Engineer: An exposed strand offers backbone hydrogen bonds that water can satisfy too, so a binder has to pair with it while fitting the greasy and polar side chains nearby. That is the problem at this site on an S24 family peptidase from Streptococcus salivarius.

The target is: MPVHDIAFKVVGDSLEPSFFDDEVMFVMKDSVLRTGDICIVRLKCQYHVMKVSQNKDNGDILLNSLNSSKVPNTLSEKDDFTIFGKVVFM

The starting nanobody is: EVQLQASGGGFVQPGGSLRLSCAASGYDLSTSVVGWFRQAPGKEREFVSAISGGGSGRTYYADSVKGRFTISRDNSKNTVYLQMNSLRAEDTATYYCAPGAEDASGSVLLVVDYWGQGTQVTVSS

Here is the predicted structure of the unmutated complex.
Amino acid sequence: MPVHDIAFKVVGDSLEPSFFDDEVMFVMKDSVLRTGDICIVRLKCQYHVMKVSQNKDNGDILLNSLNSSKVPNTLSEKDDFTIFGKVVFM
Amino acid sequence: EVQLQASGGGFVQPGGSLRLSCAASGYDLSTSVVGWFRQAPGKEREFVSAISGGGSGRTYYADSVKGRFTISRDNSKNTVYLQMNSLRAEDTATYYCAPGAEDASGSVLLVVDYWGQGTQVTVSS
């Protein structure tokens, strides 16, 4: 079990294949985000599980949904969201 | 600090019914995800049911309880209920409620890394 601030059990299959139903997701708050990290953000009273990437042209941080059928599909620094935390793995 | 209190457990015969309650102080359950887990002695805590926030709250059930258990919310009492019907010996466990969040994709995330007070349900003839 990694060091974490909060742990969640995933119920449902909407985050597959990244997280399966019944899997435990460990989250750290106050973490530095790097390309490839998975994070949880809050946008307009909803939570989104997103993957961190970087715009190659200007170096800006982008967040992409784990499921391409979800909305919003991509968030940038211009969008009004807050970082809840970073998902951590063993 | 958020405190969720599970109650309503008891001793019941097979085929009987119980209604469990999950209440909070200082926390608004009307917009929150609430889930139920149970744990029998010597077994891991298992998911039972969850209800998402908002007025049309989506419900989730473990296959083992689907059709027998019903989760509901009474916003006027800031309380979530688990109605358990057609109870079986294998439903014997300590039942816990936990808070959570609903991901925009439709999955729910239930907090699992602390052990609050549970309520004992014993199903025996």
């Amino acid at each position: 079990m990694p060091v974490h601030d909060i742990a969640f059990k995933v119920v449902g299959d909407s985050l597959e294949p990244s997280f399966f139903d019944d899997e435990v997701m460990f989250v750290m708050k106050d973490s530095v985000l790097r390309t490839g990290d998975i994070c949880i953000v809050r946008l307009k009273c909803q939570y989104h599980v997103m993957k961190v990437s970087q715009n190659k042209d200007n170096g800006d941080i982008l967040l992409n949904s784990l499921n391409s059928s979800k909305v919003p599909n991509t968030l940038s620094e211009k969008d009004d969201f807050t970082i809840f935390g970073k998902v951590v793995f063993m | 600090e958020v405190q969720l209190q599970a109650s309503g457990g008891g001793f019941v015969q097979p085929g009987g019914s119980l209604r469990l309650s999950c209440a909070a102080s200082g926390y608004d359950l009307s917009t929150s995800v609430v889930g139920w887990f149970r744990q029998a002695p010597g077994k891991e805590r298992e998911f039972v049911s969850a209800i998402s926030g908002g007025g049309s709250g989506r419900t989730y059930y473990a296959d083992s309880v689907k059709g027998r258990f019903t989760i509901s919310r009474d916003n006027s009492k800031n309380t979530v209920y688990l109605q358990m019907n057609s109870l079986r010996a294998e439903d014997t466990a300590t039942y816990y409620c936990a808070p959570g969040a609903e991901d925009a994709s439709g999955s729910v995330l239930l907090v699992v890394d602390y052990w609050g007070q549970g309520t004992q349900v014993t199903v025996s003839s």

Analyst: All structures and outcomes here are computed, and none has been measured. Numbering runs sequentially along each chain, without an antibody scheme. The binder's CDR3 pairs Val108, Leu110 and Val112 with the backbone of target Val11, Lys9 and Ala7. This design is our first template, the running best on which each mutant is built.

Engineer: What does p.Ser107Met do?

Analyst: The modelled interaction gets weaker. In CDR3, serine sits against target Gly12 and Leu15 and bonds to the Ser14 backbone. Methionine reaches target Val10 and Phe19 and bonds to Ser14 through its own backbone, but binder Ser105 loses its hold on that serine. The extra bulk may displace the loop.

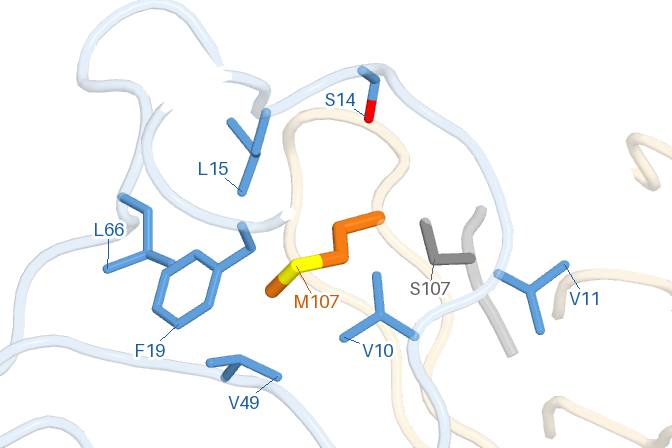
p.Ser107Met near target Val10, Ser14, Leu15 and Phe19, with the old side chain gray, the new one orange and target residues blue. Here and below, any dashes link polar atoms that lie close in one sampled model; the text counts only contacts that most of the models share.

Engineer: And p.Glu102Lys, p.Ser107Asn and p.Val112Ala together?

Analyst: This CDR3 trio is computed to be strongly unfavorable, and no reliable complex emerges. Glu102 only grazes target Tyr47 in the template, whereas Val112 rests on target Ala7, Phe8 and Lys9. Alanine might give up that packing, but the three effects cannot be separated.

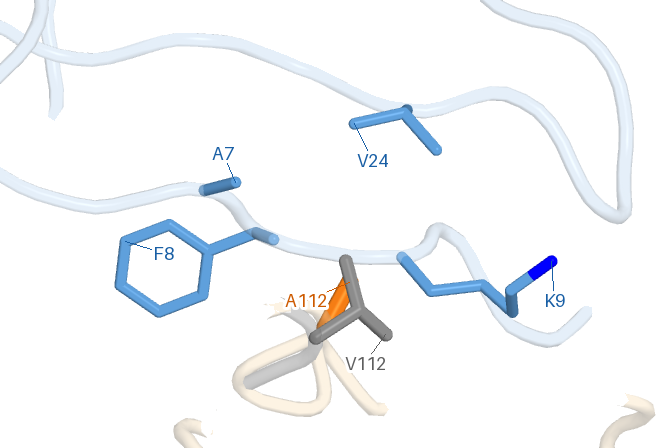
p.Val112Ala beside target Ala7, Phe8, Lys9 and Val24.

Engineer: What about p.Ser52Gly, p.Ser107Ala and p.Val108Leu?

Analyst: The modelled interaction gets stronger, and all three enter the template. Position 52, in CDR2, has no steady contact either way. Ala107 touches target Leu15 and bonds to Ser14 through its own backbone. Leu108 keeps the backbone pairing with target Val11, though valine's packing there goes. This mutant alone cannot assign the credit.

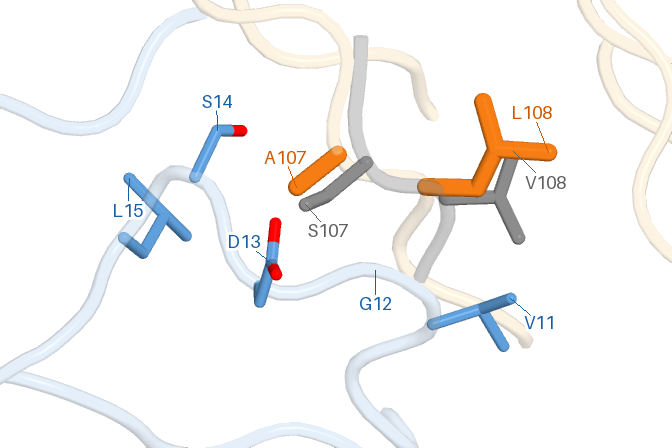
p.Ser107Ala and p.Val108Leu along target Val11 to Leu15.

Engineer: What happens with the reversal p.Leu108Val?

Analyst: It is computed to be unfavorable, so leucine stays. Valine regains packing against target Val11, but binder Ser105 and Ala107 lose their hydrogen bonds to target Ser14. Leucine may help by letting the preceding turn settle.

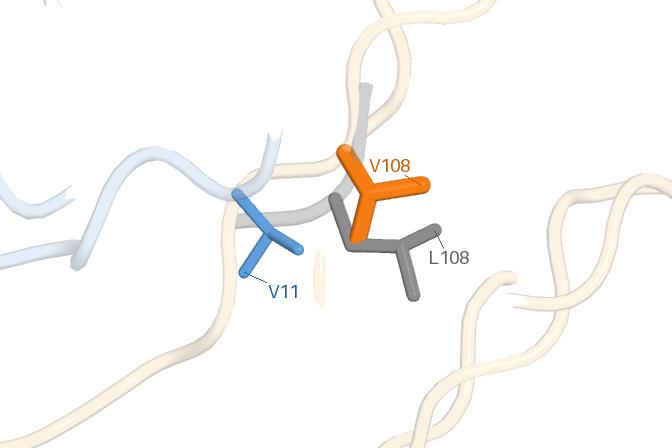
p.Leu108Val next to target Val11.

Engineer: How does p.Ala107Asn fare?

Analyst: The modelled interaction becomes much weaker. Asparagine trades contact with target Leu15 for Gly12 and Ser14, hydrogen bonding to the latter. Meanwhile binder Ser105 loses a bond to that serine, and binder Val112 and Asp113 lose packing on target Phe8 and Ile6 respectively. Accommodating the amide seems to disturb the wider loop.

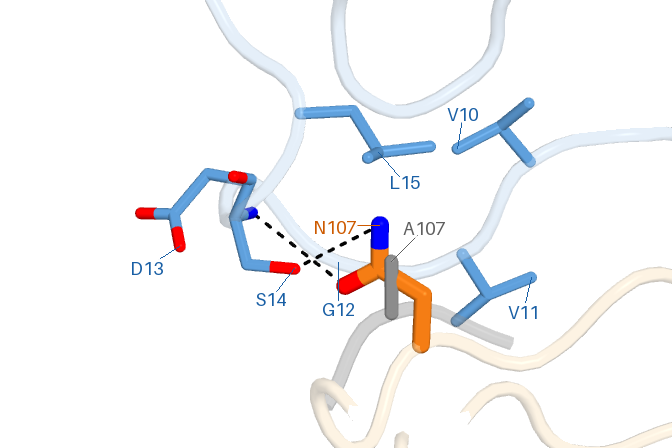
p.Ala107Asn among target Gly12, Ser14 and Leu15.

Engineer: Take p.Ser105Asp, p.Gly106Tyr and p.Asp113Tyr.

Analyst: Together they are computed to be highly unfavorable. Asp105 touches target Lys70 but lacks serine's bonds to Ser14, and Tyr106 finds no steady partner. Tyr113 lies along target Ala7 to Lys9 and Val24, giving up aspartate's bond to His4. The lost polar contacts may outweigh the new packing.

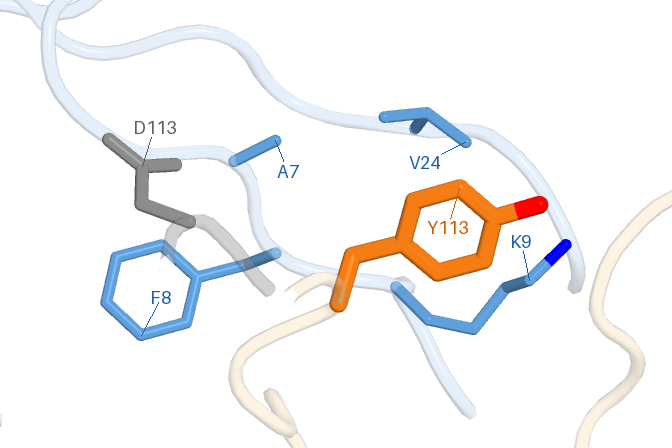
p.Asp113Tyr near target Ala7, Phe8, Lys9 and Val24, with the old binder laid onto the new pose.

Engineer: And p.Leu109Ala, p.Leu110Val and p.Asp113Val?

Analyst: They weaken the modelled interaction. Leu109 nestles against target Phe8, Val10 and Met25, whereas alanine only skims the surface. Val110 keeps its backbone pairing but loses target Val11, and Val113 drops the bonds to target His4 and Ala7. Bonds to target Ser14 go too. New CDR1 contacts with target Gln46 and Tyr47 apparently fail to compensate.

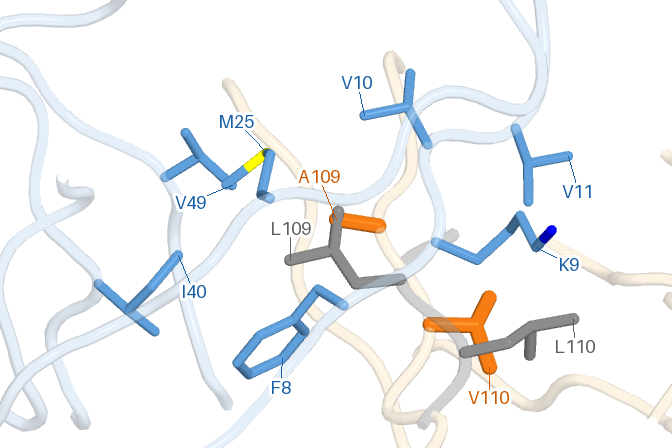
p.Leu109Ala and p.Leu110Val by target Phe8 to Val11 and Met25.

Engineer: What does p.Ser105Phe give?

Analyst: A weaker modelled interaction. Phenylalanine leans on target Lys70 and keeps the backbone bond to Ser14, but cannot make serine's side-chain bond. The hydroxyl probably matters more than added surface.

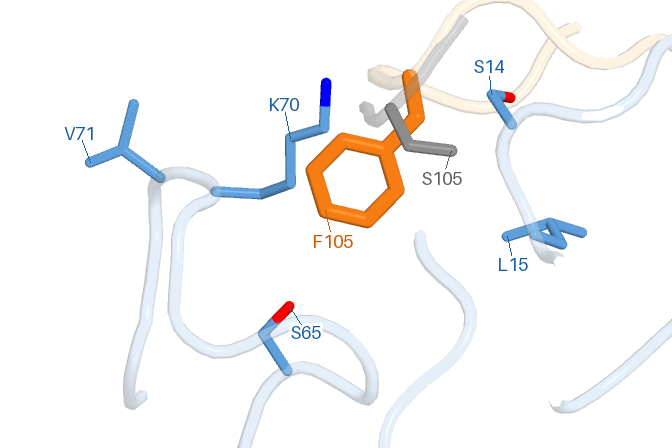
p.Ser105Phe near target Ser14, Leu15 and Lys70.

Engineer: How about p.Val33Ala, in CDR1?

Analyst: That mutation is computed to be favorable and joins the template. Neither residue steadily touches the target, so the contacts do not explain the gain.

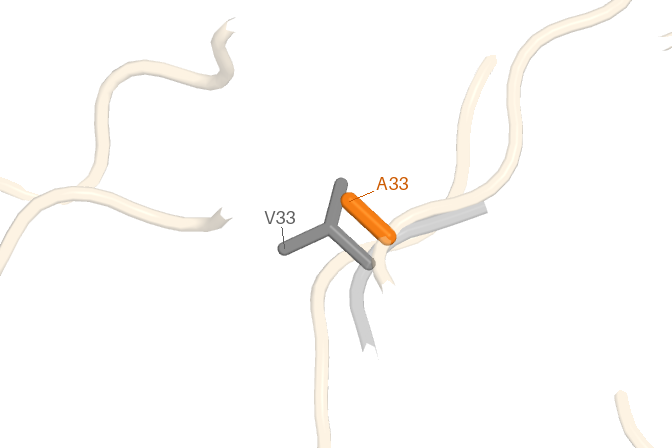
p.Val33Ala, with no target residue close enough to draw.

Engineer: And p.Asp28Thr, in the same loop?

Analyst: The modelled interaction is essentially unchanged. Neither side chain has a lasting target contact, and the template keeps Asp28.

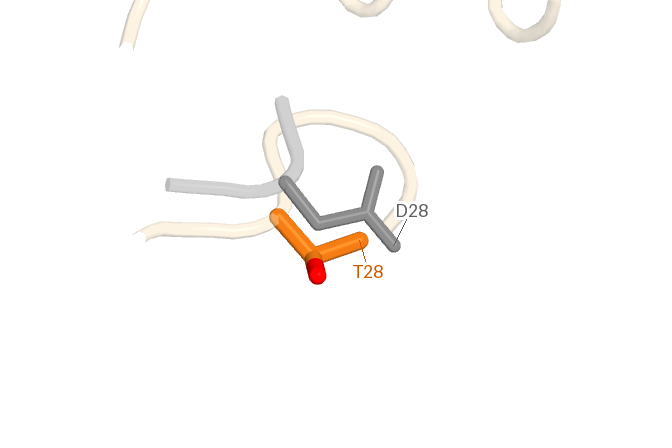
p.Asp28Thr, with no target residue within drawing range.

Engineer: What follows from p.Leu110Asn?

Analyst: The modelled interaction gets far weaker, with no dependable pose. Leu110 sits midway along the paired strand, bonding to the backbone of target Lys9 and covering Val11. Asparagine is polar and less suited to strands, so it plausibly undermines both roles.

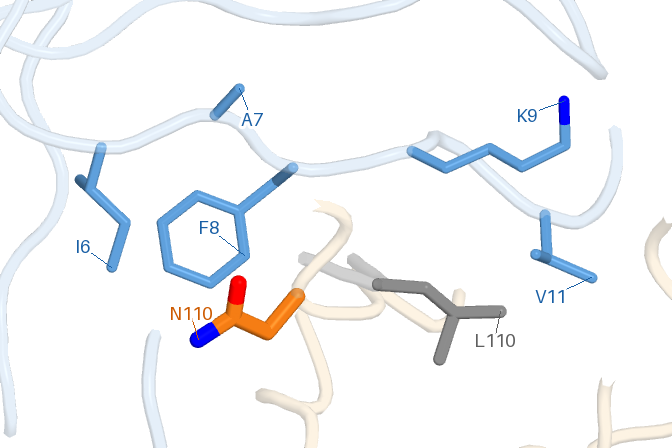
p.Leu110Asn alongside target Ile6 to Lys9 and Val11.

Engineer: What about p.Ala101Ile, early in CDR3?

Analyst: It strengthens the modelled interaction and is carried forward. Alanine touches only target Tyr47, while isoleucine also reaches Phe8. A larger aliphatic group likely fills space between these aromatic rings.

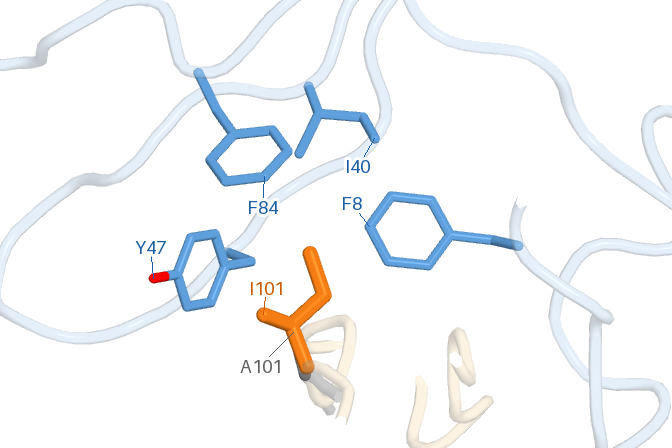
p.Ala101Ile among target Phe8, Ile40, Tyr47 and Phe84.

Engineer: And p.Leu108Arg?

Analyst: It is computed to be very unfavorable. The backbone bond to target Val11 survives, and binder Ser105 merely loses packing against target Ser14. That hardly explains so large a drop, though placing a charge here may be costly.

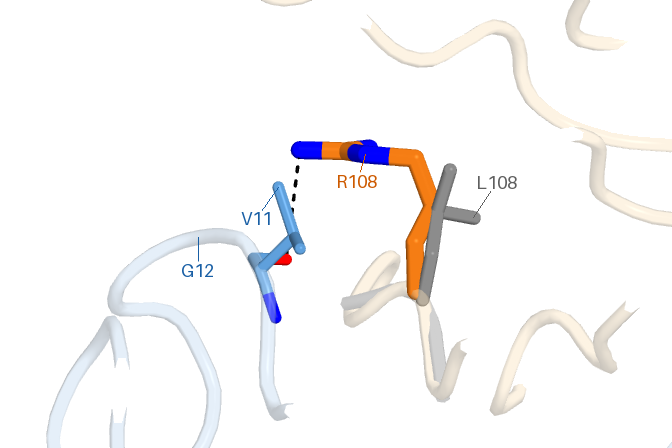
p.Leu108Arg beside target Val11 and Gly12.

Engineer: How does p.Ile101Leu compare?

Analyst: The modelled interaction stays about level, so Ile101 remains. Leucine retains target Phe8 and Tyr47 and adds Phe84, while binder Ser105 loses touch with target Lys70. This patch seems to accept either shape.

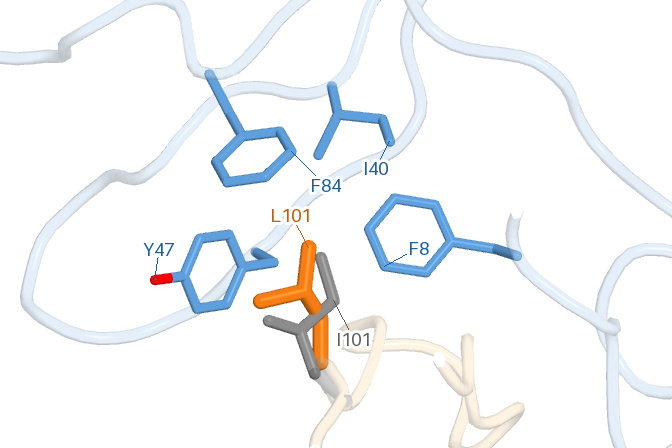
p.Ile101Leu facing target Phe8, Ile40, Tyr47 and Phe84.

Engineer: Consider p.Gly106Ser, p.Ala107Leu and p.Leu110Thr.

Analyst: The modelled interaction weakens sharply, and the pose shifts. Ser106 takes over Ala107's contacts with target Ser14 and Leu15, and Leu107 now pairs with target Val11. Thr110 loses the pairing with target Lys9 and just brushes Ile6 to Phe8. This suggests a slipped strand register, though no single mutation can be blamed.

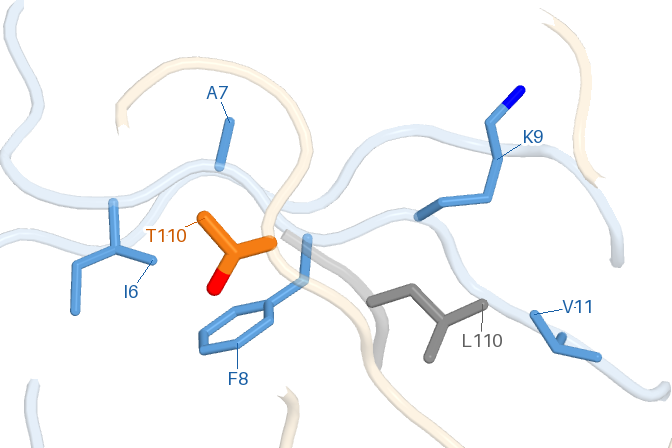
p.Leu110Thr near target Ile6 to Lys9 and Val11.

Engineer: What of p.Ala104Gly, p.Gly106Leu and p.Leu108Ser?

Analyst: That set is computed to be strongly unfavorable. Gly104 keeps the backbone bond to target Tyr47 but loses alanine's packing on His48. Leu106, like glycine, scarcely meets target Ser14, and Ser108 still pairs with target Val11. Binder Ile101 gains target Ile40, while binder Ser105 loses packing on target Ser14. Backbone pairing alone appears insufficient, although the individual effects are unresolved.

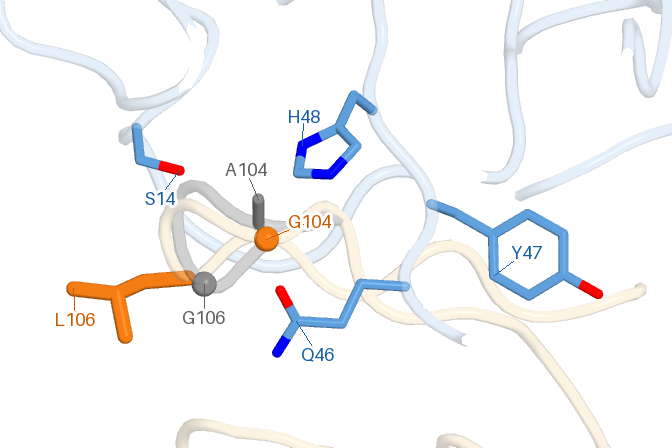
p.Ala104Gly and p.Gly106Leu near target Ser14, Gln46, Tyr47 and His48.

Engineer: Which design comes out best overall?

Analyst: The template carrying p.Val33Ala, p.Ser52Gly, p.Ala101Ile, p.Ser107Ala and p.Val108Leu. Its modelled interaction is far stronger than the starting design's, and its interface is confidently predicted.

Its sequence is: EVQLQASGGGFVQPGGSLRLSCAASGYDLSTSAVGWFRQAPGKEREFVSAIGGGGSGRTYYADSVKGRFTISRDNSKNTVYLQMNSLRAEDTATYYCAPGIEDASGALLLVVDYWGQGTQVTVSS

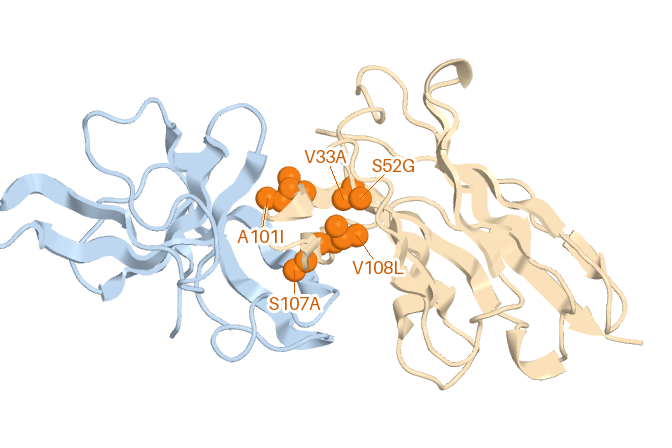
The whole final complex, with the target pale blue, the binder pale orange and side chains that differ from the start as orange spheres.

Engineer: So what does this target want from a binder?

Analyst: The predictions favor a CDR3 strand whose positions 108, 110 and 112 pair with target Val11, Lys9 and Ala7, flanked by the binder's framework aromatics Phe37, Phe47 and Tyr60. Single mutations support leucine at 108 and 110, isoleucine or leucine at 101 against target Phe8 and Tyr47, and serine at 105 bonding to target Ser14. Binder position 107 does best small.

The favored design also keeps Ala104, Gly106, hydrophobic Leu109 and Val112, and Asp113 bonded to target His4, though the evidence for these comes only from combined mutations. The predictions argue against bulk at 105 or 107, arginine at 108 and asparagine at 110, and against new contacts gained at the expense of the strand pairing or Ser105's hold on target Ser14.